# Side-chain edits at a nanobody interface with a Chloroflexota acylphosphatase

A surface that mixes aromatic and charged side chains poses a twofold chemical problem: a binder must shield the rings from water while leaving the charges solvated or paired. The site studied here, on an acylphosphatase from Chloroflexota, was such a surface, and the binder was a 125-residue nanobody. All structures and outcomes were computed rather than measured, so each statement about binding is a prediction from a modeled interface.

Target sequence: MTPNSELAAVRAVVQGRVQGVFFRASVCWRARELALSGYVRNLPGGEAVEVRAEGERNRLEQLVNYLHKGPPAARVKRVETDWSGHTGEYTGFNIRY

Starting nanobody: QVQLVESGGGSVQAGGSLRLSCAASGRTSSISAMAWFRQAPGKERENVAVILLSGDGTYYAESVKGRFTISRDNAKNTVYLQMNSLKPEDTAVYYCAAITSEDYDFITPSGVSYWGQGTQVTVSS

Structure prediction before any mutation:
Amino acid sequence: MTPNSELAAVRAVVQGRVQGVFFRASVCWRARELALSGYVRNLPGGEAVEVRAEGERNRLEQLVNYLHKGPPAARVKRVETDWSGHTGEYTGFNIRY
Amino acid sequence: QVQLVESGGGSVQAGGSLRLSCAASGRTSSISAMAWFRQAPGKERENVAVILLSGDGTYYAESVKGRFTISRDNAKNTVYLQMNSLKPEDTAVYYCAAITSEDYDFITPSGVSYWGQGTQVTVSS
């Protein structure tokens, strides 16, 4: 057995101009490339997106780095993260409505 | 209400290049992203590349990264797929697709609002 990275979970809240700019679709694309599970959804108020992701810690960090950038039309002001233990409760990575 | 017309397909030897075009007409102001999908015989239609029309965001299937480039001509509502270093595995019908809402997942066919009729690409060894 050759673990490269500890399994983890992260919750991120991304604030800024992040709705109506394909933010959720681009996060799904990136998370699927990284073999992460979880979801992304718009939060009420029009200015925030919630991401919950699980997988290898180093890949989760790459996803969080992407969240600071987003697709070209996005303007990310802040990314707040909360790290926790892997639960294994998600299959795939999807937009949640 | 939106019509998509592909052109530029054909036959080419492995290692060669082709350039596909997709002209959009009708009520094109509703289009938020455009994409290319392809379907080989006996296989499911799969995403090849996506371009976001609100910026220069592009996304590629892993199998085509570094070989294919999606681009657009803003003035003419035309999207292109430059296909270099073609392989026999790239043989398929290529479909232009339009996506009209940022709510849709653009990787899957179910997120597509309008399809073109397709153009055949054949790559021989």

Residues were numbered sequentially along each chain, without an antibody numbering scheme. In the starting model, the target's Phe22 was surrounded by side chains from all three of the binder's complementarity-determining regions (CDRs), while its helical Trp29 met the binder's Tyr59, Phe106 and Ile107. Salt bridges joined the binder's Asp103, Asp105 and Lys65 to the target's Arg24, Arg32 and Glu33, respectively. Each candidate was made from, and compared with, the best design so far, termed the template.

## A33W

The A33W candidate was predicted to engage the target far less strongly than the template did. Ala33 in CDR1 had rested against target Phe22, whereas the tryptophan variant could not be docked reliably. A space suited to a methyl group probably could not hold an indole.

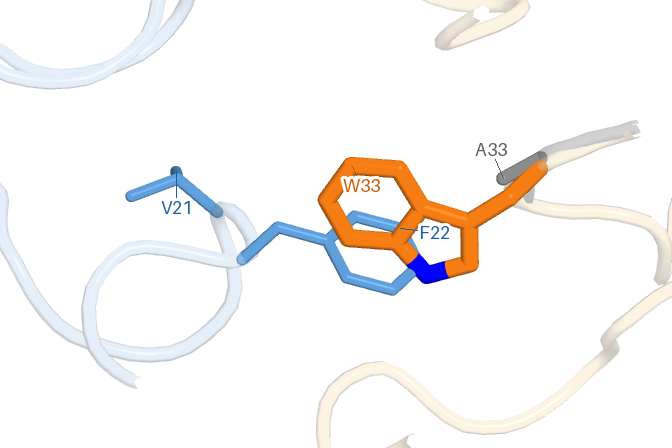
A33W near target Val21 and Phe22, with the variant laid onto the earlier pose and the old side chain in gray, the new in orange and target residues in blue. These views use one predicted model apiece and draw its polar contacts as dashes; the discussion ignores those that don't recur across predictions.

## Y59I + E102N

Y59I + E102N presumably made the binder far inferior to the template. Tyr59 in CDR2 had lain against target Ser26 and Trp29, and Glu102 in CDR3 against target Gly20, Val21 and Phe22. No dependable pose emerged for the variant. Losing the aromatic ring may have mattered, but the edits could not be separated.

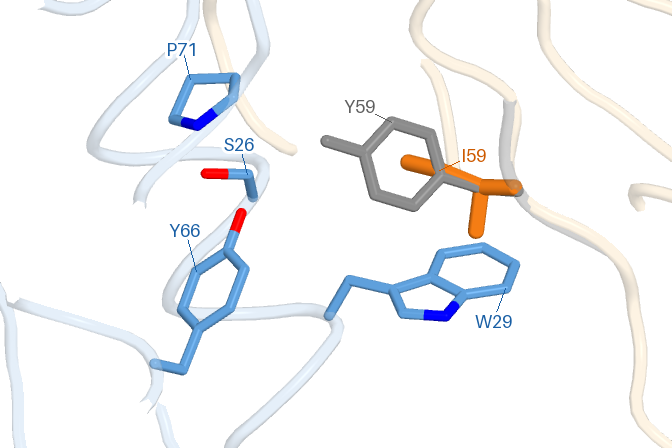
Y59I near target Ser26, Trp29, Tyr66 and Pro71, with the variant laid onto the earlier pose.

## Y104A

Modeling suggested that, upon Y104A, the binder gained affinity, and this candidate became the template. Tyr104 in CDR3 had only grazed target Phe22 and Ala25; alanine kept those faint contacts and also brushed target Ile95 and Tyr97. Removing a bulky, little-used ring may have let the loop settle closer.

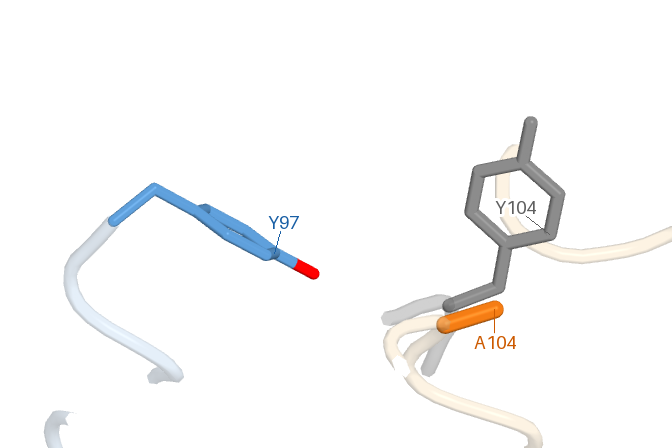
Y104A beside target Tyr97.

## Y59R

Y59R appeared highly detrimental to predicted binding. Arginine still reached target Trp29 and made a hydrogen bond to target Tyr66, but gave up the tyrosine's contact with target Ser26. A flexible, charged chain was probably a poor substitute for a flat ring here, even with the added bond.

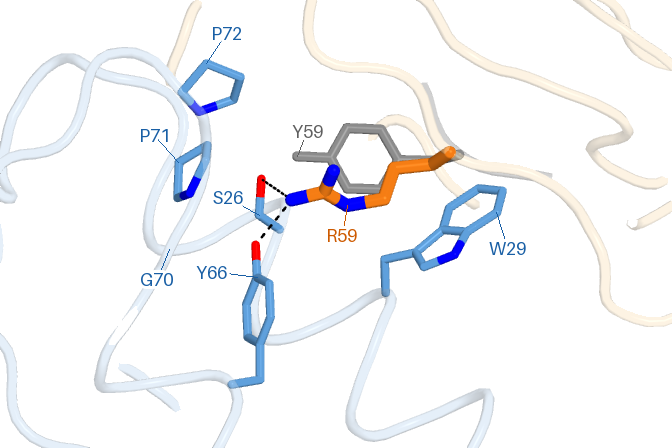
Y59R among target Ser26, Trp29, Tyr66 and Pro72.

## G55M + F106W

Carrying G55M + F106W, the binder was expected to interact far more weakly than the template. Gly55 in CDR2 had skimmed target Pro72, and Phe106 in CDR3 had nestled among target Phe22, Ala25 and Trp29. The variant's placement was uncertain. Both edits added bulk, so either might have crowded the interface.

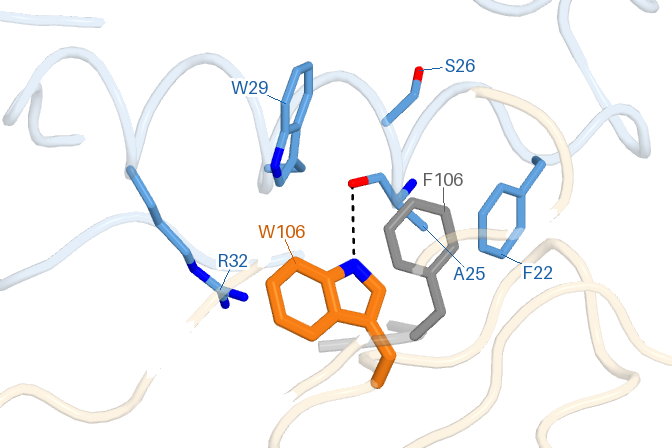
F106W with target Phe22, Ala25, Ser26, Trp29 and Arg32.

## S32M + F106D

Set against the template, S32M + F106D was predicted to bind far more weakly. The binder's Ser32 in CDR1 and Phe106 had both touched target Phe22, and the variant found no trustworthy orientation. A carboxylate among nonpolar groups would be costly to strip of water, although the methionine may have contributed too.

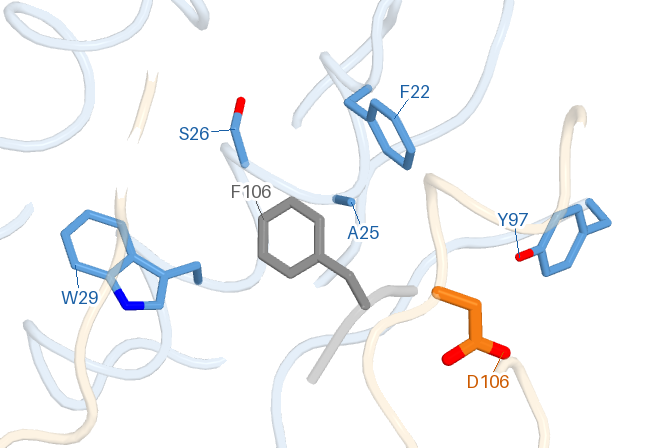
F106D near target Phe22, Ala25 and Trp29, with the variant laid onto the earlier pose.

## S32K + E102A

The S32K + E102A candidate engaged the target more strongly in the model and replaced the template. Lys32 touched target Phe22, as serine had, while Ala102 kept target Gly20 and Phe22 but no longer reached Val21. Lysine's methylene groups can cover a ring, and alanine removed an acid from beside a nonpolar loop. Either effect, or both, could have explained the gain.

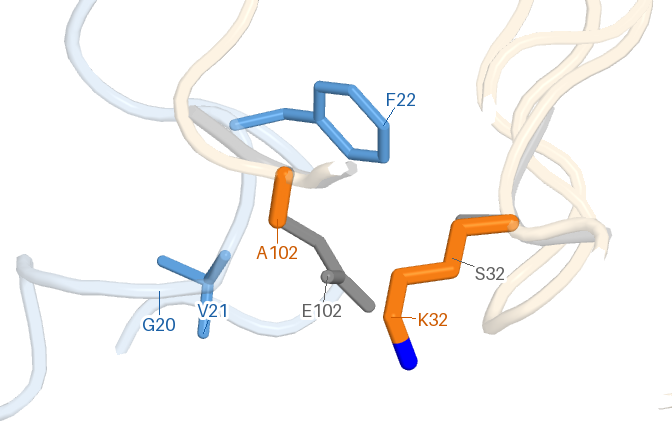
S32K and E102A beside target Gly20, Val21 and Phe22.

## Y59V + D103Y

In binding terms, Y59V + D103Y presumably left the binder far behind the template. Val59 retained target Trp29 but not Ser26. In CDR3, Tyr103 lay against target Gln19 and Gly20 and made a backbone hydrogen bond to target Arg24, replacing the aspartate's salt bridge to Arg24 and its backbone bond to target Tyr97.

The binder's Asp105 also lost its bridge to target Arg32. New contacts, from the binder's Asn47 to target Trp29 and from Ile107 to target Cys28, apparently could not offset the lost ring and charge pairs.

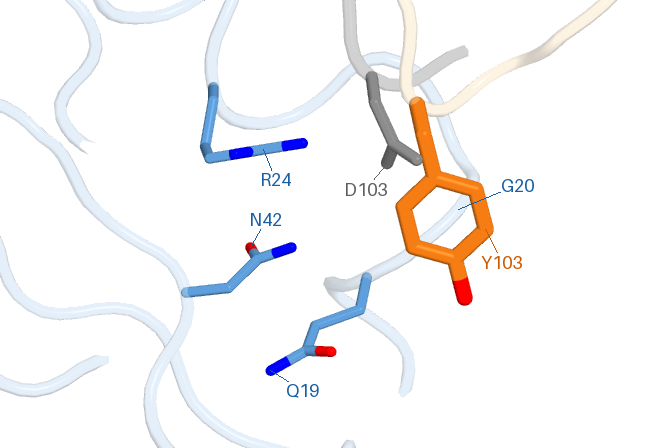
D103Y with target Gln19, Gly20, Arg24 and Asn42.

## G55F + F106W

Modeling suggested a large loss of affinity upon G55F + F106W. Phe55 covered target Pro72 and Ala73, and Trp106 reached target Trp29, whereas Phe106 in this template met only Phe22 and Ala25. However, a backbone hydrogen bond between the binder's Tyr60 and target Trp29 disappeared. The larger rings may have gained contact by displacing their neighbors.

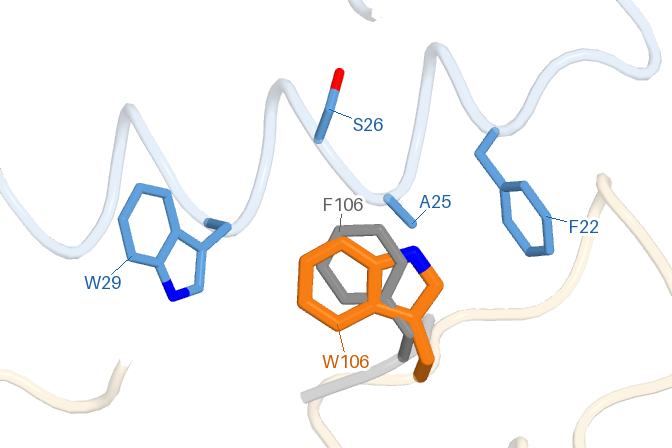
F106W against target Phe22, Ala25, Ser26 and Trp29.

## G57A

G57A appeared detrimental to modeled binding. The added methyl in CDR2 turned a glancing contact with target Pro72 into a firmer one, so the contacts did not explain the loss. The backbone may have needed glycine's conformational freedom.

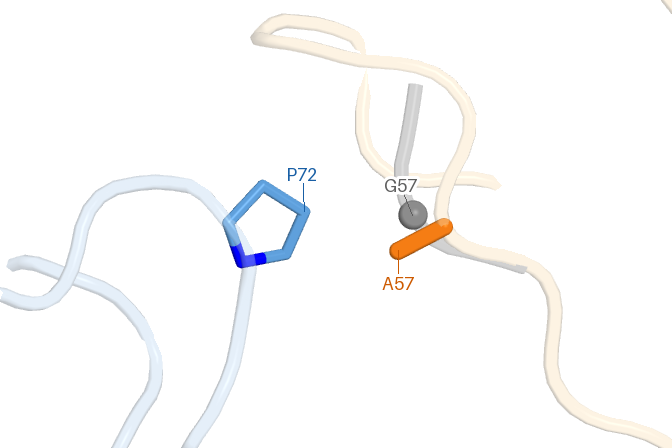
G57A beside target Pro72.

## S54A + I107A

With S54A + I107A, the binder formed a stronger predicted interaction, and it became the template. Ser54 in CDR2 had brushed target Ala73, and alanine lightly touched Pro72 as well. In CDR3, Ala107 kept target Trp29 but lost the isoleucine's contact with target Arg32.

Elsewhere, the binder's Asn47 and Phe106 gained contact with target Trp29, and Tyr59 formed a hydrogen bond to target Ser26, although the Tyr60 backbone bond was lost. A smaller residue at 107 may have let its neighbors close around the indole, but neither edit was tested alone.

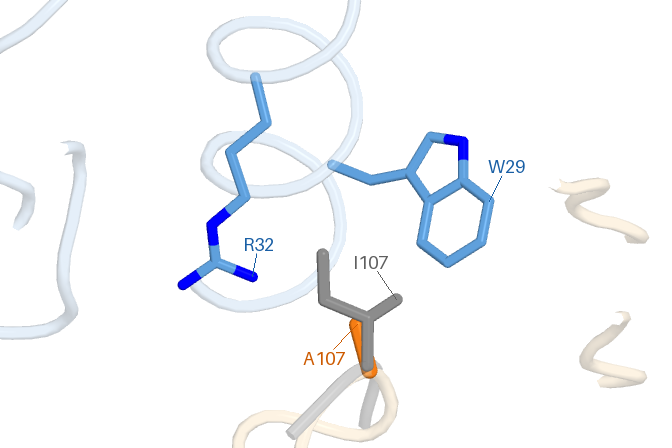
I107A near target Trp29 and Arg32.

## Y59I + S101R

Compared with the template, Y59I + S101R was computed to bind far more weakly. Ile59 retained only target Trp29, losing the contact and hydrogen bond with target Ser26. Arg101 in CDR3, like the serine, merely grazed target Phe22. The binder's Asp103 and Phe106 gained contacts with target Tyr97 and Ser26, respectively, but Ala102 left target Phe22 and the salt bridge to target Arg24 broke. Either edit could have caused this rearrangement.

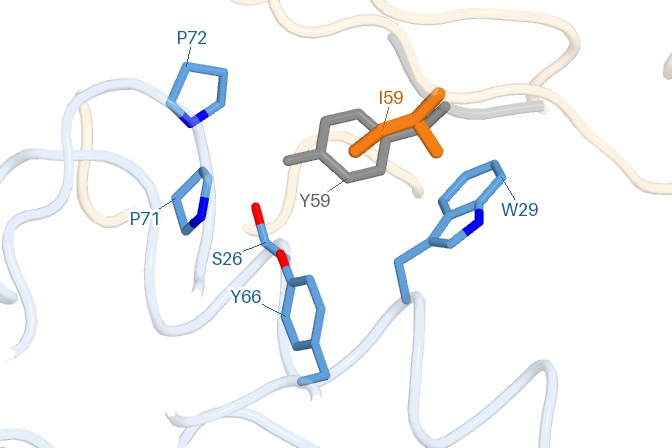
Y59I among target Ser26, Trp29, Tyr66, Pro71 and Pro72.

## A33L + F106Y

The A33L + F106Y candidate was expected to engage the target much less strongly than the template did. Leu33 still met target Phe22, and Tyr106 still met target Phe22, Ala25 and Trp29, but the binder's Tyr59 lost its hydrogen bond to target Ser26. Larger groups at the same contacts probably strained a close fit.

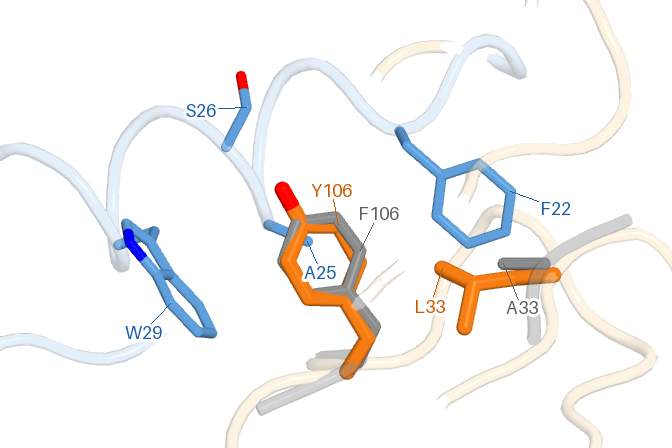
A33L and F106Y around target Phe22, Ala25, Ser26 and Trp29.

## A102S

A102S presumably left the binder about on par with the template, which was kept. Serine preserved the contacts with target Gly20 and Phe22 and added a hydrogen bond to the Gly20 backbone. That bond may only have repaid the cost of taking the hydroxyl out of water.

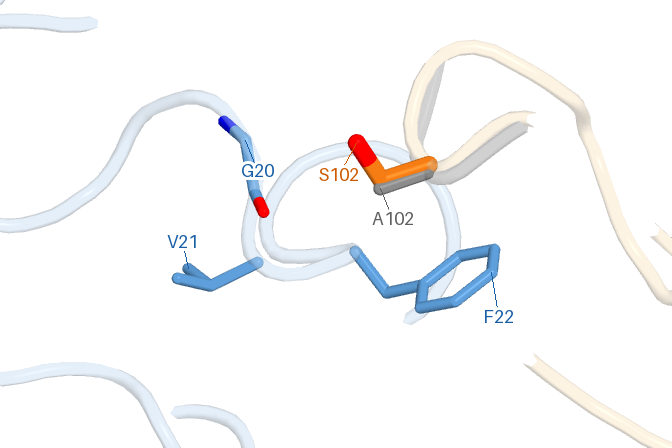
A102S beside target Gly20, Val21 and Phe22.

## F106Y

Modeling suggested that, upon F106Y alone, the binder lost affinity. Tyrosine kept target Phe22 and Ala25 but not Trp29, and the bond from the binder's Tyr59 to target Ser26 again vanished. Even a hydroxyl thus seemed to disturb this nonpolar cluster. The loss was smaller than with A33L + F106Y, implying that Leu33 had carried its own cost.

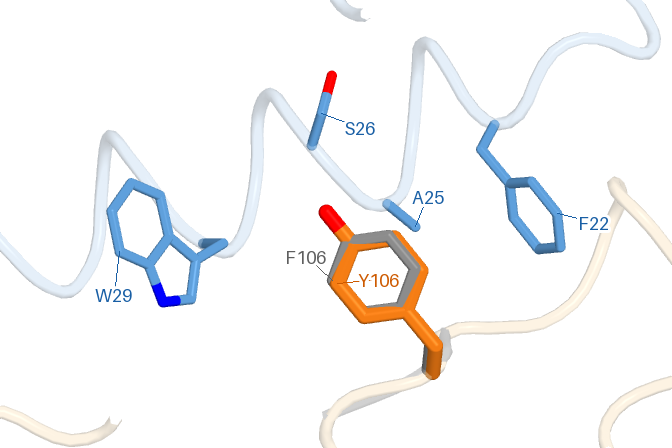
F106Y with target Phe22, Ala25, Ser26 and Trp29.

## Y59E

Y59E appeared severely detrimental to predicted binding. The binder adopted a different pose, in which glutamate left target Ser26 and Trp29, hydrogen-bonded to the target backbone from Phe22 to Ala25 and formed a salt bridge with target Arg24. These polar contacts apparently did not make up for the arrangement that tyrosine had supported.

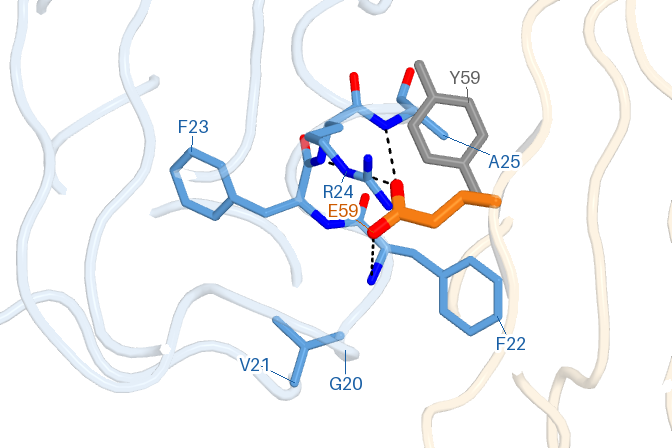
Y59E with target Gly20 to Ala25, with the old binder laid onto the new pose.

## G55Y + Y59Q

Carrying G55Y + Y59Q, the binder formed a weaker modeled interaction than the template. Tyr55 lay on target Pro72 and Ala73, where glycine had made little contact. Gln59 touched and hydrogen-bonded to target Trp29 but lost Ser26. The decline was milder than with other replacements of Tyr59, though either the neutral amide or Tyr55 could have softened it.

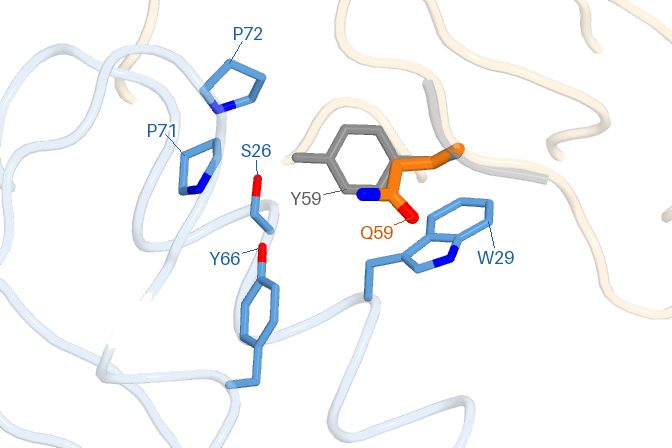
Y59Q among target Ser26, Trp29, Tyr66, Pro71 and Pro72.

## V50W

Relative to the template, V50W was predicted to bind far more weakly. Val50 in CDR2 had scarcely reached target Trp29, whereas tryptophan pressed on both Trp29 and Ser26. The binder's Tyr59 lost its bond to target Ser26, suggesting that the indole intruded on space already in use.

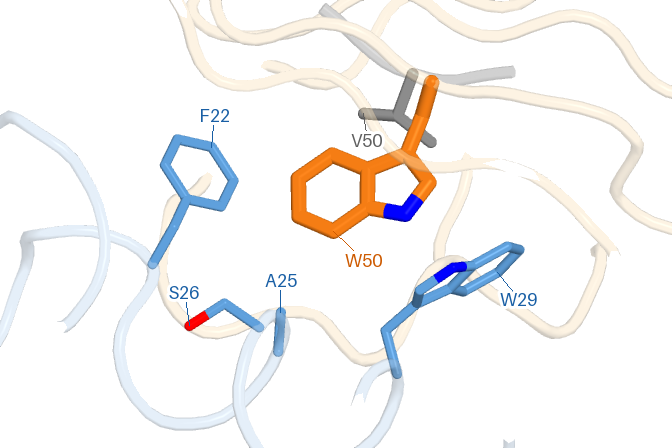
V50W near target Phe22, Ala25, Ser26 and Trp29.

## L52F + A54Y

The L52F + A54Y candidate engaged the target far less strongly than the template in the model. In CDR2, Phe52 kept the leucine's contact with target Phe22 and added Pro72, while Tyr54 made no stable contact in place of alanine's light ones. The binder's Tyr59 gained a hydrogen bond to target Tyr66. These contacts did not clearly explain the loss, though the added bulk may have distorted the loop.

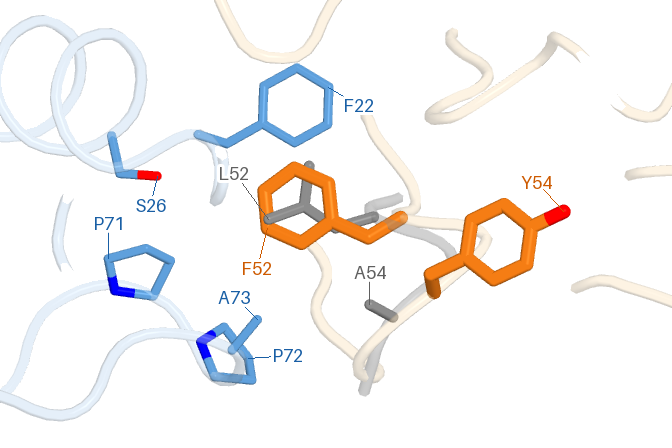
L52F and A54Y near target Phe22, Pro71, Pro72 and Ala73.

## The resulting design and the preferences of the site

The best design carried S32K + S54A + E102A + Y104A + I107A. It had a confidently modeled interface and was predicted to bind far better than the starting nanobody.

Final nanobody: QVQLVESGGGSVQAGGSLRLSCAASGRTSSIKAMAWFRQAPGKERENVAVILLAGDGTYYAESVKGRFTISRDNAKNTVYLQMNSLKPEDTAVYYCAAITSADADFATPSGVSYWGQGTQVTVSS

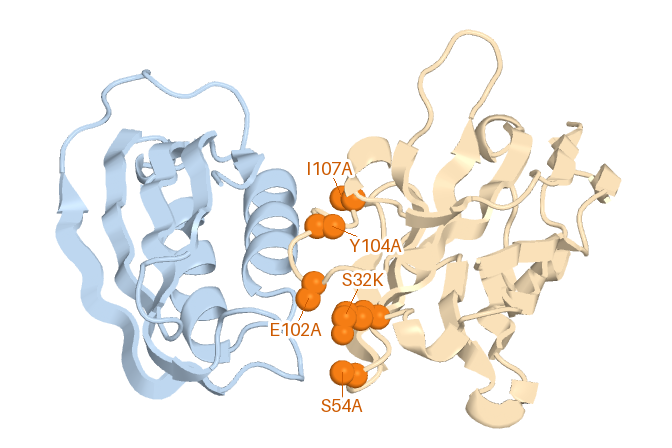
The final complex, with the target in pale blue, the binder in pale orange and the side chains that differ from the start as orange spheres.

The predictions favored a close, mostly nonpolar fit around the target's Phe22 and Trp29. The binder's Lys32, Ala33, Leu52, Ile99 and Ala102 surrounded Phe22, while Asn47, Tyr59 and Ala107 met Trp29, and Phe106 spanned both rings. Position 59 was best served by tyrosine, whose ring could lie against Trp29 while it hydrogen-bonded to target Ser26, and position 106 by an unsubstituted phenyl ring. Every candidate that altered either position fared worse.

Small side chains were favored at binder positions 33 and 104, as was glycine at 57, and alanine and serine served about equally at 102. Lys32 and the alanines at 54, 102 and 107 improved predicted binding in pairs, leaving their individual shares unknown. The binder's Asp103, Asp105 and Lys65 remained paired with target Arg24, Arg32 and Glu33, although only Asp103 was edited, and never alone.

The predictions argued against charge at binder position 59 and against added bulk at 33, 50 and 106, with weaker evidence from paired edits against enlarging 52, 54 and 55. New contacts and hydrogen bonds generally did not pay when they displaced existing ones, and every improved candidate included a side chain trimmed to alanine.